We begin with an 86-residue minibinder that has no settled place on its target: the modelling cannot say with confidence where it sits. That target is a Fido domain-containing protein from a Bacteroidota bacterium, and the sequence used may be just one domain of it.

The starting design: EKTEEEEEEEELELLEEILDVLVERLEAQAGQFSDATIQIYFEILEILEFLVDNVGSLLPERARKLKSKIRAAKRKVRRLARRRRR

The target: MSVANQILDKAFVHAFLKESNLIEGVTDDDSLVQAWKAWDYLMKEDVLTKDVVLHTHKILMAHQKIRADQKGHFRKLNVTVGGYEAPDWKEVPNRMWAWTLEAMRRSPPIDDKQLHIEYEKIHPFVDGNGRTGRMFMNWMRIKRLNKPLLIILDSEKDSYYSWFR

Predicted starting complex, target first:
């Protein structure tokens, strides 16, 4: 791959990560650095396992003001998402295991948008679900579906939120 | 050891290569791009034009030619943006 291709790929990833942070109201440079580290880790992985999901979250959230035992660990409390109760936290490990099997299904591979919708329905973490979910959606696009990186703008987030209604 | 002129030529060559790759991707993949991606293409083209203006004055004809190519690419991006609003 040419140097020019590498530069352009990095420019588009930068835009993706920055806008993904903005959707969550995250604007600081340190958070963008952690998003880059999480992305670089994730793009080296060819199989999307529970451990890959947990480690991506741990890297992404490293400097965030949540408890250290919540970074890279599934939630252990019940939450409401968009006016509905997310699954009981005790079910999250089994649902995430099933979700990773769906992500790796070969015939036919799951659609990237559908994979993201199912991820958010599980809502596996206390925080960072949106940013990690969008990373896994783009992992699916790039690694499995041969599709270009999808960037969702903060300014268009109402359209994006309609995916989850 | 490189002269200042040789360094400027290498910088302009890299900027032109980036432009050529960007245009090639636009032509091959525009139908798959989101509106966000098209806007980012335009922003990258504006950054390239700014960088050409700031490379220096040692190769002004080469810089002028590259700037003209960048402006042509910006027109192409504008046309694609108009088509997608339908």
């Amino acid at each position: 791959m040419s140097v020019a291709n590498q530069i352009l790929d990095k420019a588009f990833v930068h835009a993706f990560l920055k806008e993904s942070n903005l959707i969550e109201g995250v604007t600081d440079d340190d958070s963008l650095v952690q998003a880059w580290k999480a992305w670089d880790y994730l793009m080296k992985e060819d199989v999307l396992t529970k451990d890959v999901v947990l480690h991506t979250h741990k890297i992404l959230m490293a400097h965030q003001k949540i408890r250290a035992d919540q970074k890279g660990h599934f939630r252990k409390l019940n939450v409401t998402v968009g006016g509905y109760e997310a699954p009981d936290w005790k079910e999250v490990p089994n649902r995430m295991w099933a979700w990773t099997l769906e992500a790796m299904r070969r015939s036919p591979p799951i659609d990237d948008k559908q994979l993201h919708i199912e991820y958010e329905k599980i809502h596996p973490f206390v925080d960072g679900n949106g940013r990690t979910g969008r990373m896994f959606m783009n992992w699916m696009r790039i690694k499995r579906l041969n599709k270009p990186l999808l960037i969702i703008l903060d300014s268009e987030k109402d359209s994006y939120y309609s995916w989850f209604r | 050891e490189k002269t200042e002129e040789e360094e400027e030529e290498e910088e302009l060559e890299l900027l032109e290569e980036i432009l050529d790759v960007l245009v090639e991707r636009l032509e091959a993949q525009a139908g798959q791009f989101s509106d966000a991606t098209i806007q980012i293409y335009f922003e990258i083209l504006e950054i390239l034009e700014f960088l050409v203006d700031n490379v220096g004055s040692l190769l002004p004809e080469r810089a002028r030619k590259l700037k003209s190519k960048i402006r042509a690419a910006k027109r192409k991006v504008r046309r694609l943006a108009r088509r997608r609003r339908r």

However believable they look, all the structures and binding outcomes here are computed, not measured. Each trial edits the best design so far, which we call the reference, and is judged against it.

The first trial is Ser34→Asn + Pro60→Lys, and predicted binding is much stronger. The binder now has a defined position. Its Asn34, in the loop between helices 1 and 2, rests against the target's Leu150 and hydrogen-bonds to the backbone of Ile151. An amide suits a target loop with exposed backbone groups. Lys60, in binder helix 3, makes no lasting contact with the target, though removing a proline may steady that helix. The edits arrive together, so we cannot divide the credit, and both go into the reference.

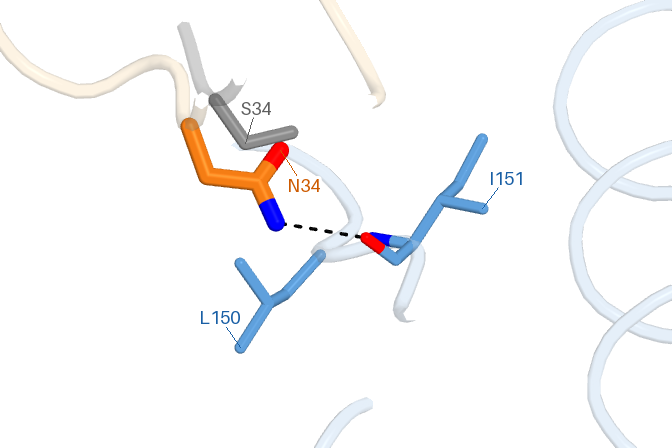
Ser34→Asn beside the target's Leu150 and Ile151, with the old side chain in gray, the new one in orange and target residues in blue. In every panel, a dashed line is a polar contact in that particular model; the text goes by what most predictions agree on, which may be fewer bonds.

Next comes Val21→Ile + Ala36→Gly, which strengthens predicted binding. In binder helix 1, Val21 lies against the target's Asn5 and Leu8, and the slightly longer isoleucine reaches Ala4 as well. In helix 2, Ala36 presses on the target's Ile151 and Leu153, which glycine only grazes.

Elsewhere, binder Leu14 meets target Ala4, Leu22 meets Phe12, and Thr37 gains a hydrogen bond to the Leu149 backbone, while Arg25 loses one to the Asn5 backbone. Filling space at one site and clearing it at another may let the binder seat better. Both edits are carried forward.

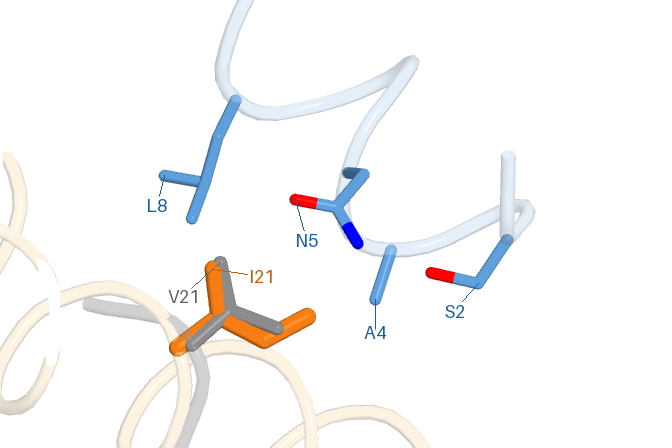
Val21→Ile with the target's Ser2, Ala4, Asn5 and Leu8.

With Ile18→Val + Tyr41→Glu, predicted binding becomes far weaker. Ile18, in binder helix 1, covers the target's Ala4, Ile7 and Leu8, whereas valine reaches only Ala4. In helix 2, Tyr41 lies against the target's Phe12, which glutamate hardly reaches. The binder gains a hydrogen bond from Glu17 to target Ser2 and a contact from Thr37 to Phe12, but these do not compensate. Both edits strip cover from a hydrophobic surface, the likely cost, and neither is kept.

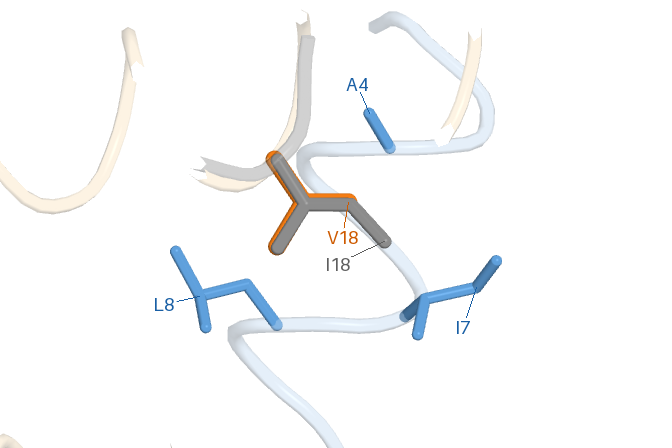
Ile18→Val with the target's Ala4, Ile7 and Leu8.

Gln32→Asp, at the end of binder helix 1, gives stronger predicted binding. Like the glutamine, the aspartate has a backbone hydrogen bond to the target's Arg141 and touches Pro148, but it also lies against Lys147. A negative charge plausibly suits those positive neighbours, although no salt bridge appears. Farther along the binder, the Gly36 backbone now hydrogen-bonds to target Glu156, and Ile40 meets Leu153. Asp32 joins the reference.

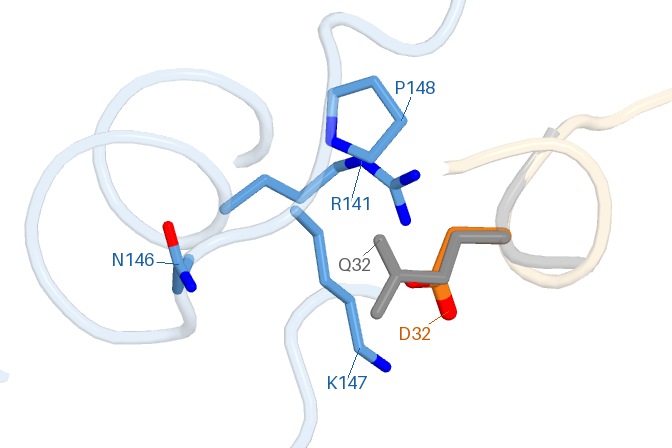
Gln32→Asp with the target's Arg141, Asn146, Lys147 and Pro148.

Now take Leu14→Val + Glu17→Tyr, both in binder helix 1. Predicted binding is much weaker. Leu14 touches the target's Ala4, while the shorter valine has no stable contact. Tyrosine sits on Ala4 just as Glu17 does, finding no new partner for its ring. The binder's Ile18 also slips off Ala4 and Ile7, and the hydrogen bond from Gly36 to target Glu156 goes. The hold on the target's first helix seems to loosen, through either edit or both, so the reference stands.

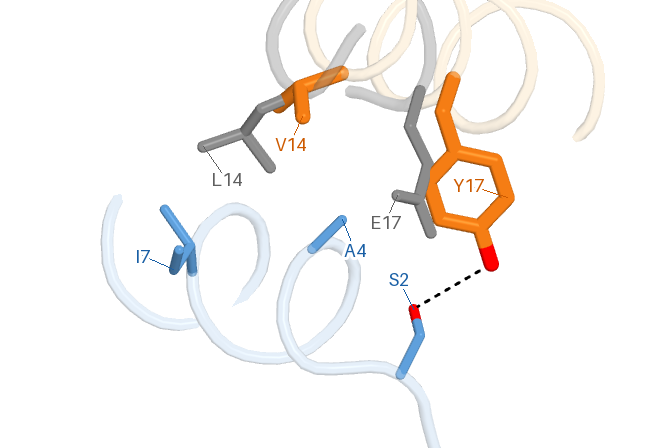
Leu14→Val + Glu17→Tyr with the target's Ser2, Ala4 and Ile7.

The pair Ile18→Trp + Asp35→Tyr weakens predicted binding. Tryptophan touches the same target residues as isoleucine: Ala4, Ile7 and Leu8. At the start of binder helix 2, tyrosine replaces a negative charge uncomfortably near the target's Glu156 and leans on that residue instead.

That sounds helpful, and binder Arg25 also regains its bond to the Asn5 backbone. But Leu14 leaves target Ala4, Ile44 leaves Leu8, and Gly36 loses its bond to Glu156. Perhaps the bulky rings push their neighbours away. We keep neither edit.

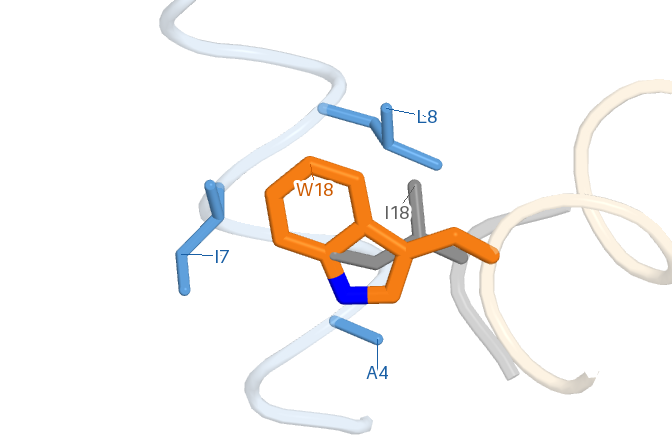
Ile18→Trp with the target's Ala4, Ile7 and Leu8.

For Gln39→Leu + Ile44→Leu, both in binder helix 2, the prediction is weaker binding. Position 39 touches the target's Leu153 with either side chain. Ile44 spans the target's Leu8 and Phe12, but leucine, the same size with a different branch point, keeps only Phe12. The binder's Ile40 comes off Leu153 and Gly36 loses its bond to Glu156, although Arg85 gains a salt bridge to that glutamate. Poorer hydrophobic packing may outweigh the new charge pair, and the edits are set aside.

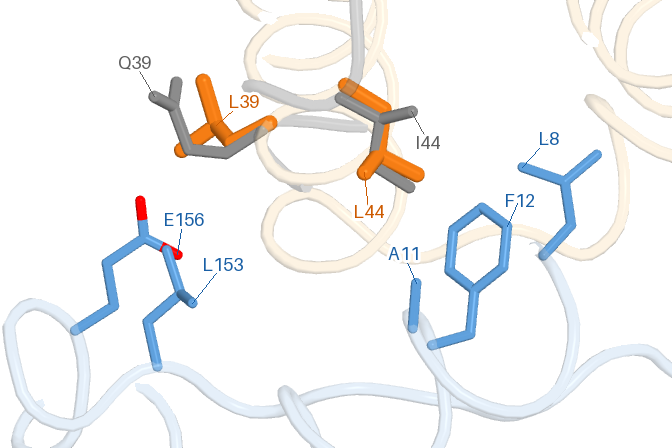
Gln39→Leu + Ile44→Leu with the target's Leu8, Ala11, Phe12, Leu153 and Glu156.

Arg78→Lys leaves predicted binding essentially unchanged. This position is in binder helix 3, where neither side chain keeps in touch with the target. The swap also preserves the positive charge, so there is little reason to expect a difference. The reference retains arginine.

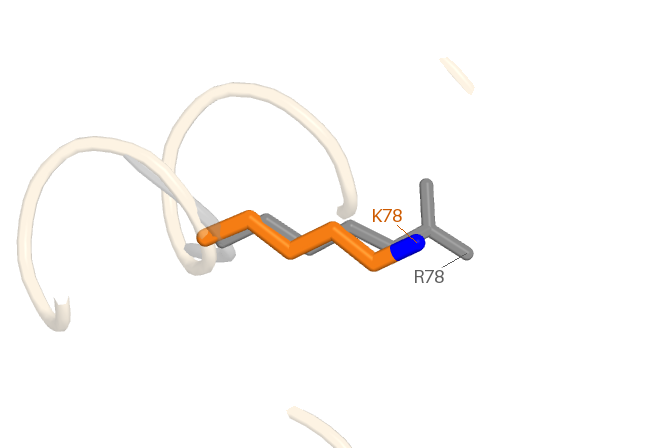
Arg78→Lys, with no target residue near enough to be drawn.

When we turn to Gln29→Lys in binder helix 1, predicted binding is weaker. Lysine keeps glutamine's contact with the target's Pro148 and adds a hydrogen bond to Asn146, while the bond between binder Gly36 and target Glu156 disappears. These contacts do not clearly explain the result. A positive charge may be unwelcome near the target's Lys147 and Arg141, but that is conjecture. Gln29 stays.

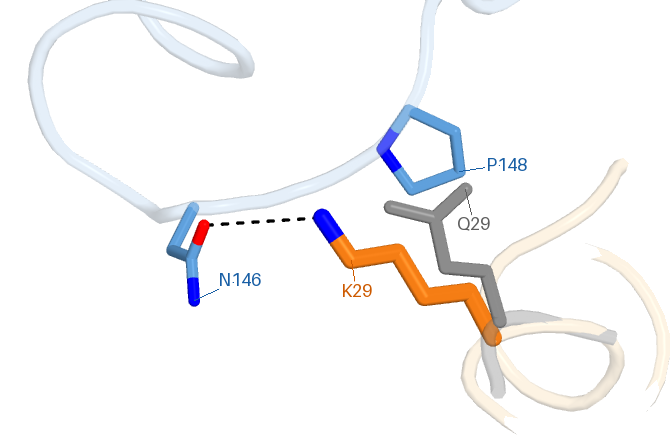
Gln29→Lys with the target's Asn146 and Pro148.

Ile21→Glu + Phe33→His yields weaker predicted binding. Glutamate retains isoleucine's contacts with the target's Asn5 and Leu8 but misses Ala4, and brings a charge to a largely hydrophobic patch. In the binder's loop, histidine sits on the target's Pro148 as phenylalanine does, with a more polar ring. Binder Arg25 picks up the Asn5 backbone, but Leu14 loses target Ala4, Asp32 loses Lys147, and Gly36 loses Glu156. Added polarity at either site could be responsible, and both edits are dropped.

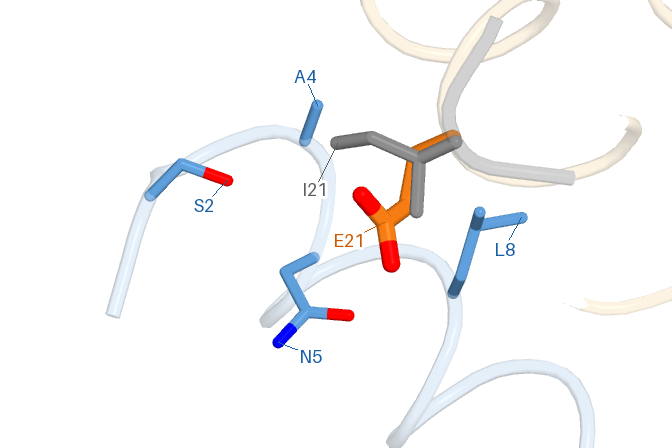
Ile21→Glu with the target's Ser2, Ala4, Asn5 and Leu8.

With Asn34→Trp in the binder's loop, predicted binding comes out weaker. Tryptophan spreads across the target's Leu150, Ile152, Glu156, Ser159, Tyr160 and Trp163, much more surface than asparagine covers. Yet the hydrogen bond to the Ile151 backbone is gone, and the binder's Asp32 lets go of Arg141, Lys147 and Pro148. The inference is that a well-placed small polar group is worth more here than a broad contact that unseats its neighbours. Asn34 remains.

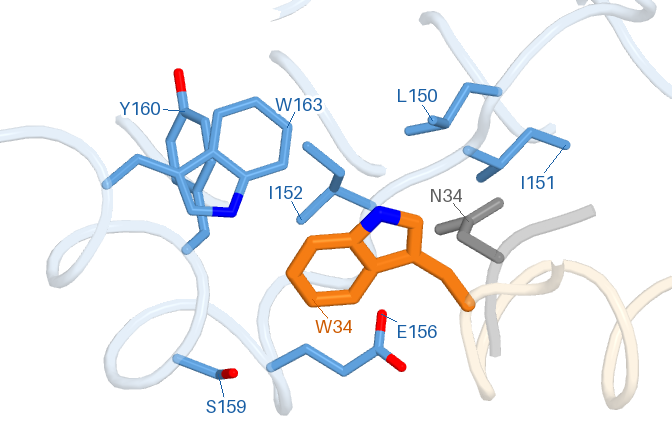
Asn34→Trp with the target's Leu150, Ile151, Ile152, Glu156, Ser159, Tyr160 and Trp163.

One position earlier in that loop, Phe33→Leu makes predicted binding stronger. Both side chains rest on the target's Pro148. Leucine may fit the proline more comfortably while remaining hydrophobic, but the contacts alone do not account for the gain. Notice that binder Gly36 loses its hydrogen bond to target Glu156 here too, so that bond is evidently dispensable and a doubtful explanation for the earlier setbacks. Leu33 enters the reference.

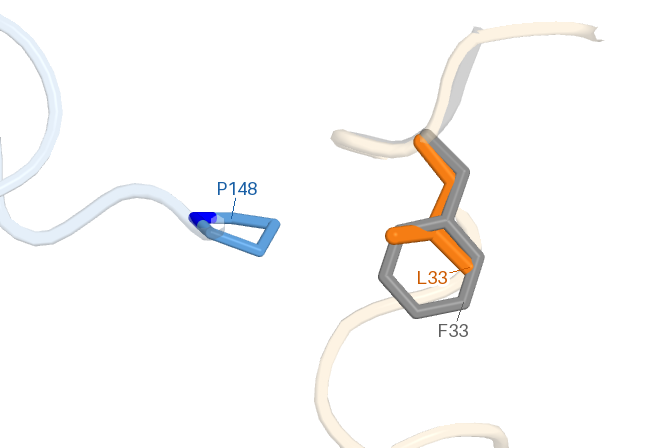
Phe33→Leu with the target's Pro148.

The edit Ile21→Leu leads to far weaker predicted binding. Leucine still touches the target's Ala4 and Asn5, but it loses Leu8. Since size and hydrophobicity barely change, this points to shape: isoleucine branches close to the backbone, which seems to place a carbon where Leu8 can meet it. Valine, branched the same way, also reaches Leu8. The binder keeps Ile21.

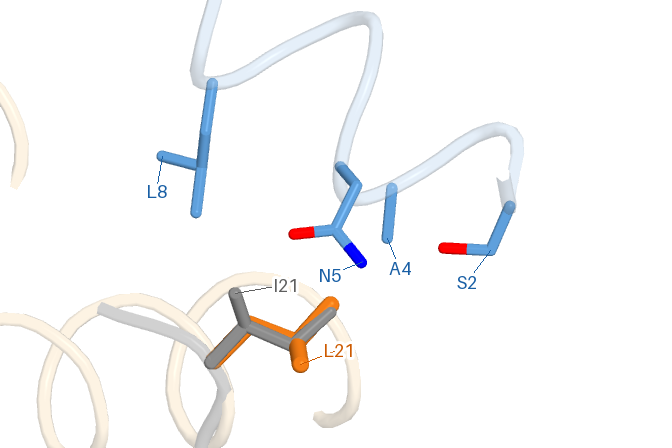
Ile21→Leu with the target's Ser2, Ala4, Asn5 and Leu8.

After Gly36→Val, predicted binding is much weaker, and the binder can no longer be placed reliably. Glycine, early in binder helix 2, only brushes the target's Ile151, Leu153 and Glu156. Such light contact might look like a gap to fill, but it probably reflects a close approach with little room to spare. Alanine is accommodated here in an earlier design, whereas the branched valine seems too big. Gly36 is retained.

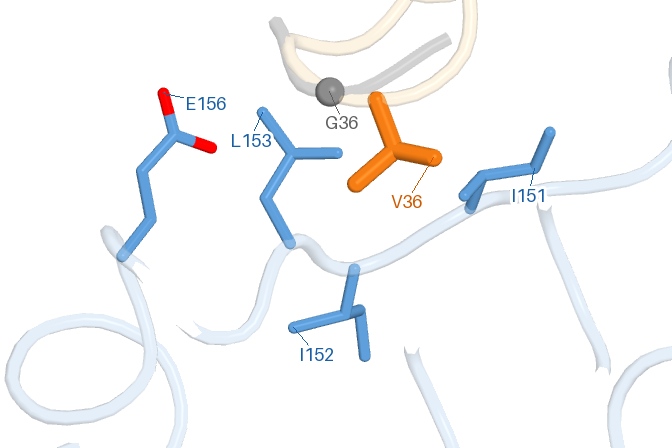
Gly36→Val, laid onto the earlier design's pose, with the target's Ile151, Ile152, Leu153 and Glu156.

Lys74→Met makes no appreciable difference to predicted binding. Neither lysine nor methionine has a persistent contact with the target from this spot in binder helix 3, which presumably explains why even removing a charge matters so little. The reference is unchanged.

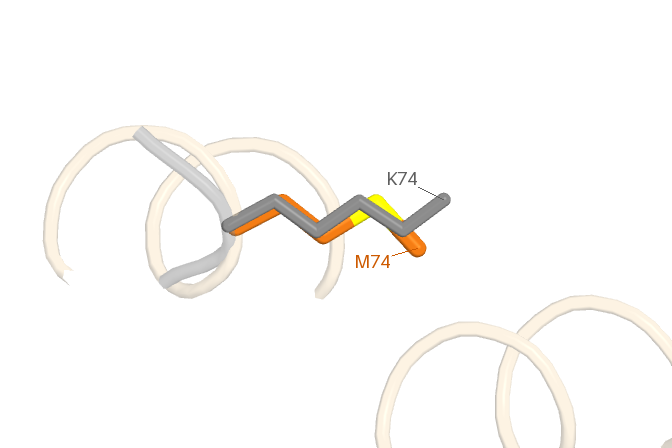
Lys74→Met, with no target residue close enough to show.

Under Ile21→Phe + Thr37→Tyr, predicted binding turns far weaker. Phenylalanine, like leucine, touches the target's Ala4 and Asn5 and misses Leu8. Thr37, in binder helix 2, rests on the target's Phe12 and hydrogen-bonds to the backbone of Leu149 and Ile151, including a backbone-to-backbone bond with Ile151. Tyrosine keeps Phe12 and the Leu149 bond, but merely leans on Ile151.

The binder's Ile18 also loses target Leu8, Gln29 loses Pro148, and Asp32 loses its bond to Arg141. The larger rings appear to disturb both parts of the site, though we cannot separate their effects. Neither is adopted.

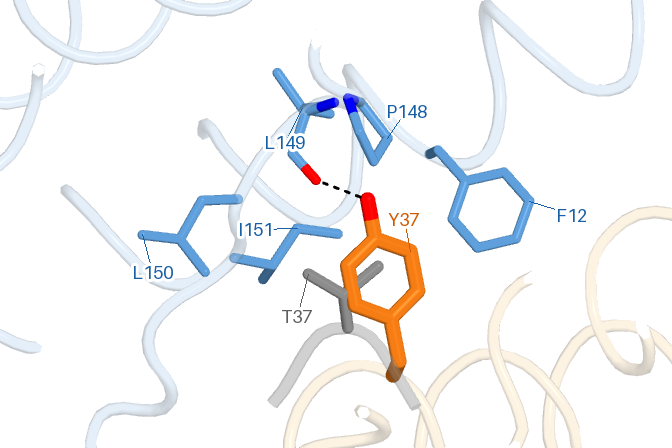
Thr37→Tyr with the target's Phe12, Pro148, Leu149, Leu150 and Ile151.

Leu33→Ala produces much weaker predicted binding. Leucine rests on the target's Pro148, but alanine is too short to hold any contact. Around it, binder Asp32 loses target Lys147, Thr37 loses its bond to the Leu149 backbone, and Ile40 loses Leu153. This suggests that a hydrophobic side chain of adequate length at 33 braces the whole region. Leu33 stays.

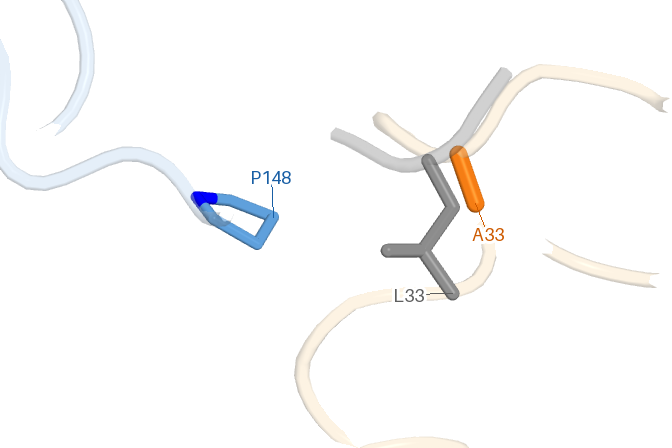
Leu33→Ala with the target's Pro148.

The best design overall is therefore the reference reached with Phe33→Leu. It carries Val21→Ile + Gln32→Asp + Phe33→Leu + Ser34→Asn + Ala36→Gly + Pro60→Lys. Its predicted binding is far stronger than the starting design's, and its interface is modelled with confidence.

The final design: EKTEEEEEEEELELLEEILDILVERLEAQAGDLNDGTIQIYFEILEILEFLVDNVGSLLKERARKLKSKIRAAKRKVRRLARRRRR

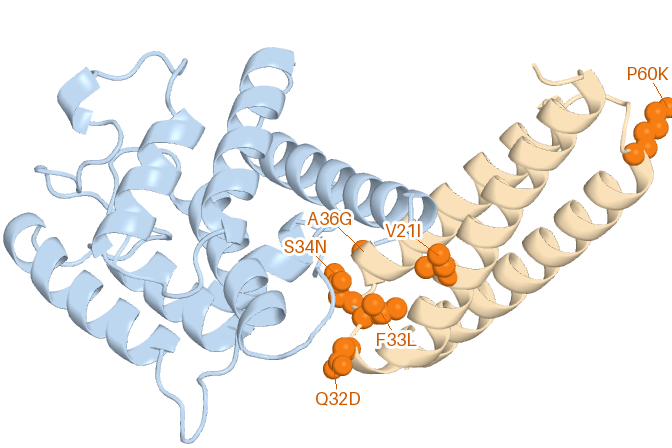
The whole final complex, with the target in pale blue, the binder in pale orange and the side chains that differ from the start as orange spheres.

So what does this target want? On its first helix, the predictions favor closely fitted hydrophobic side chains. Binder Leu14, Ile18, Ile21 and Leu22 cover the face running from target Ala4 through Ile7 and Leu8 to Phe12, while Ile40, Tyr41 and Ile44 close around Phe12 from helix 2. Isoleucine at 21 has the clearest support, since the evidence at 14, 18, 41 and 44 comes from paired edits. Binder Arg25 adds a salt bridge to target Asp9, though it is never varied.

Along the target's loop from Lys147 to Leu153, the predictions favor glutamine over lysine at binder position 29, aspartate at 32, and leucine at 33 against Pro148. They favor small polar residues, Asn34 and Thr37, that hydrogen-bond to the target's backbone, and minimal bulk at 36. They disfavor a branched side chain at 36, tryptophan at 34, alanine at 33 and leucine at 21, and they caution against shortening the hydrophobic side chains or swapping in large rings. The edits at 74 and 78, away from the interface, offer no predicted gain.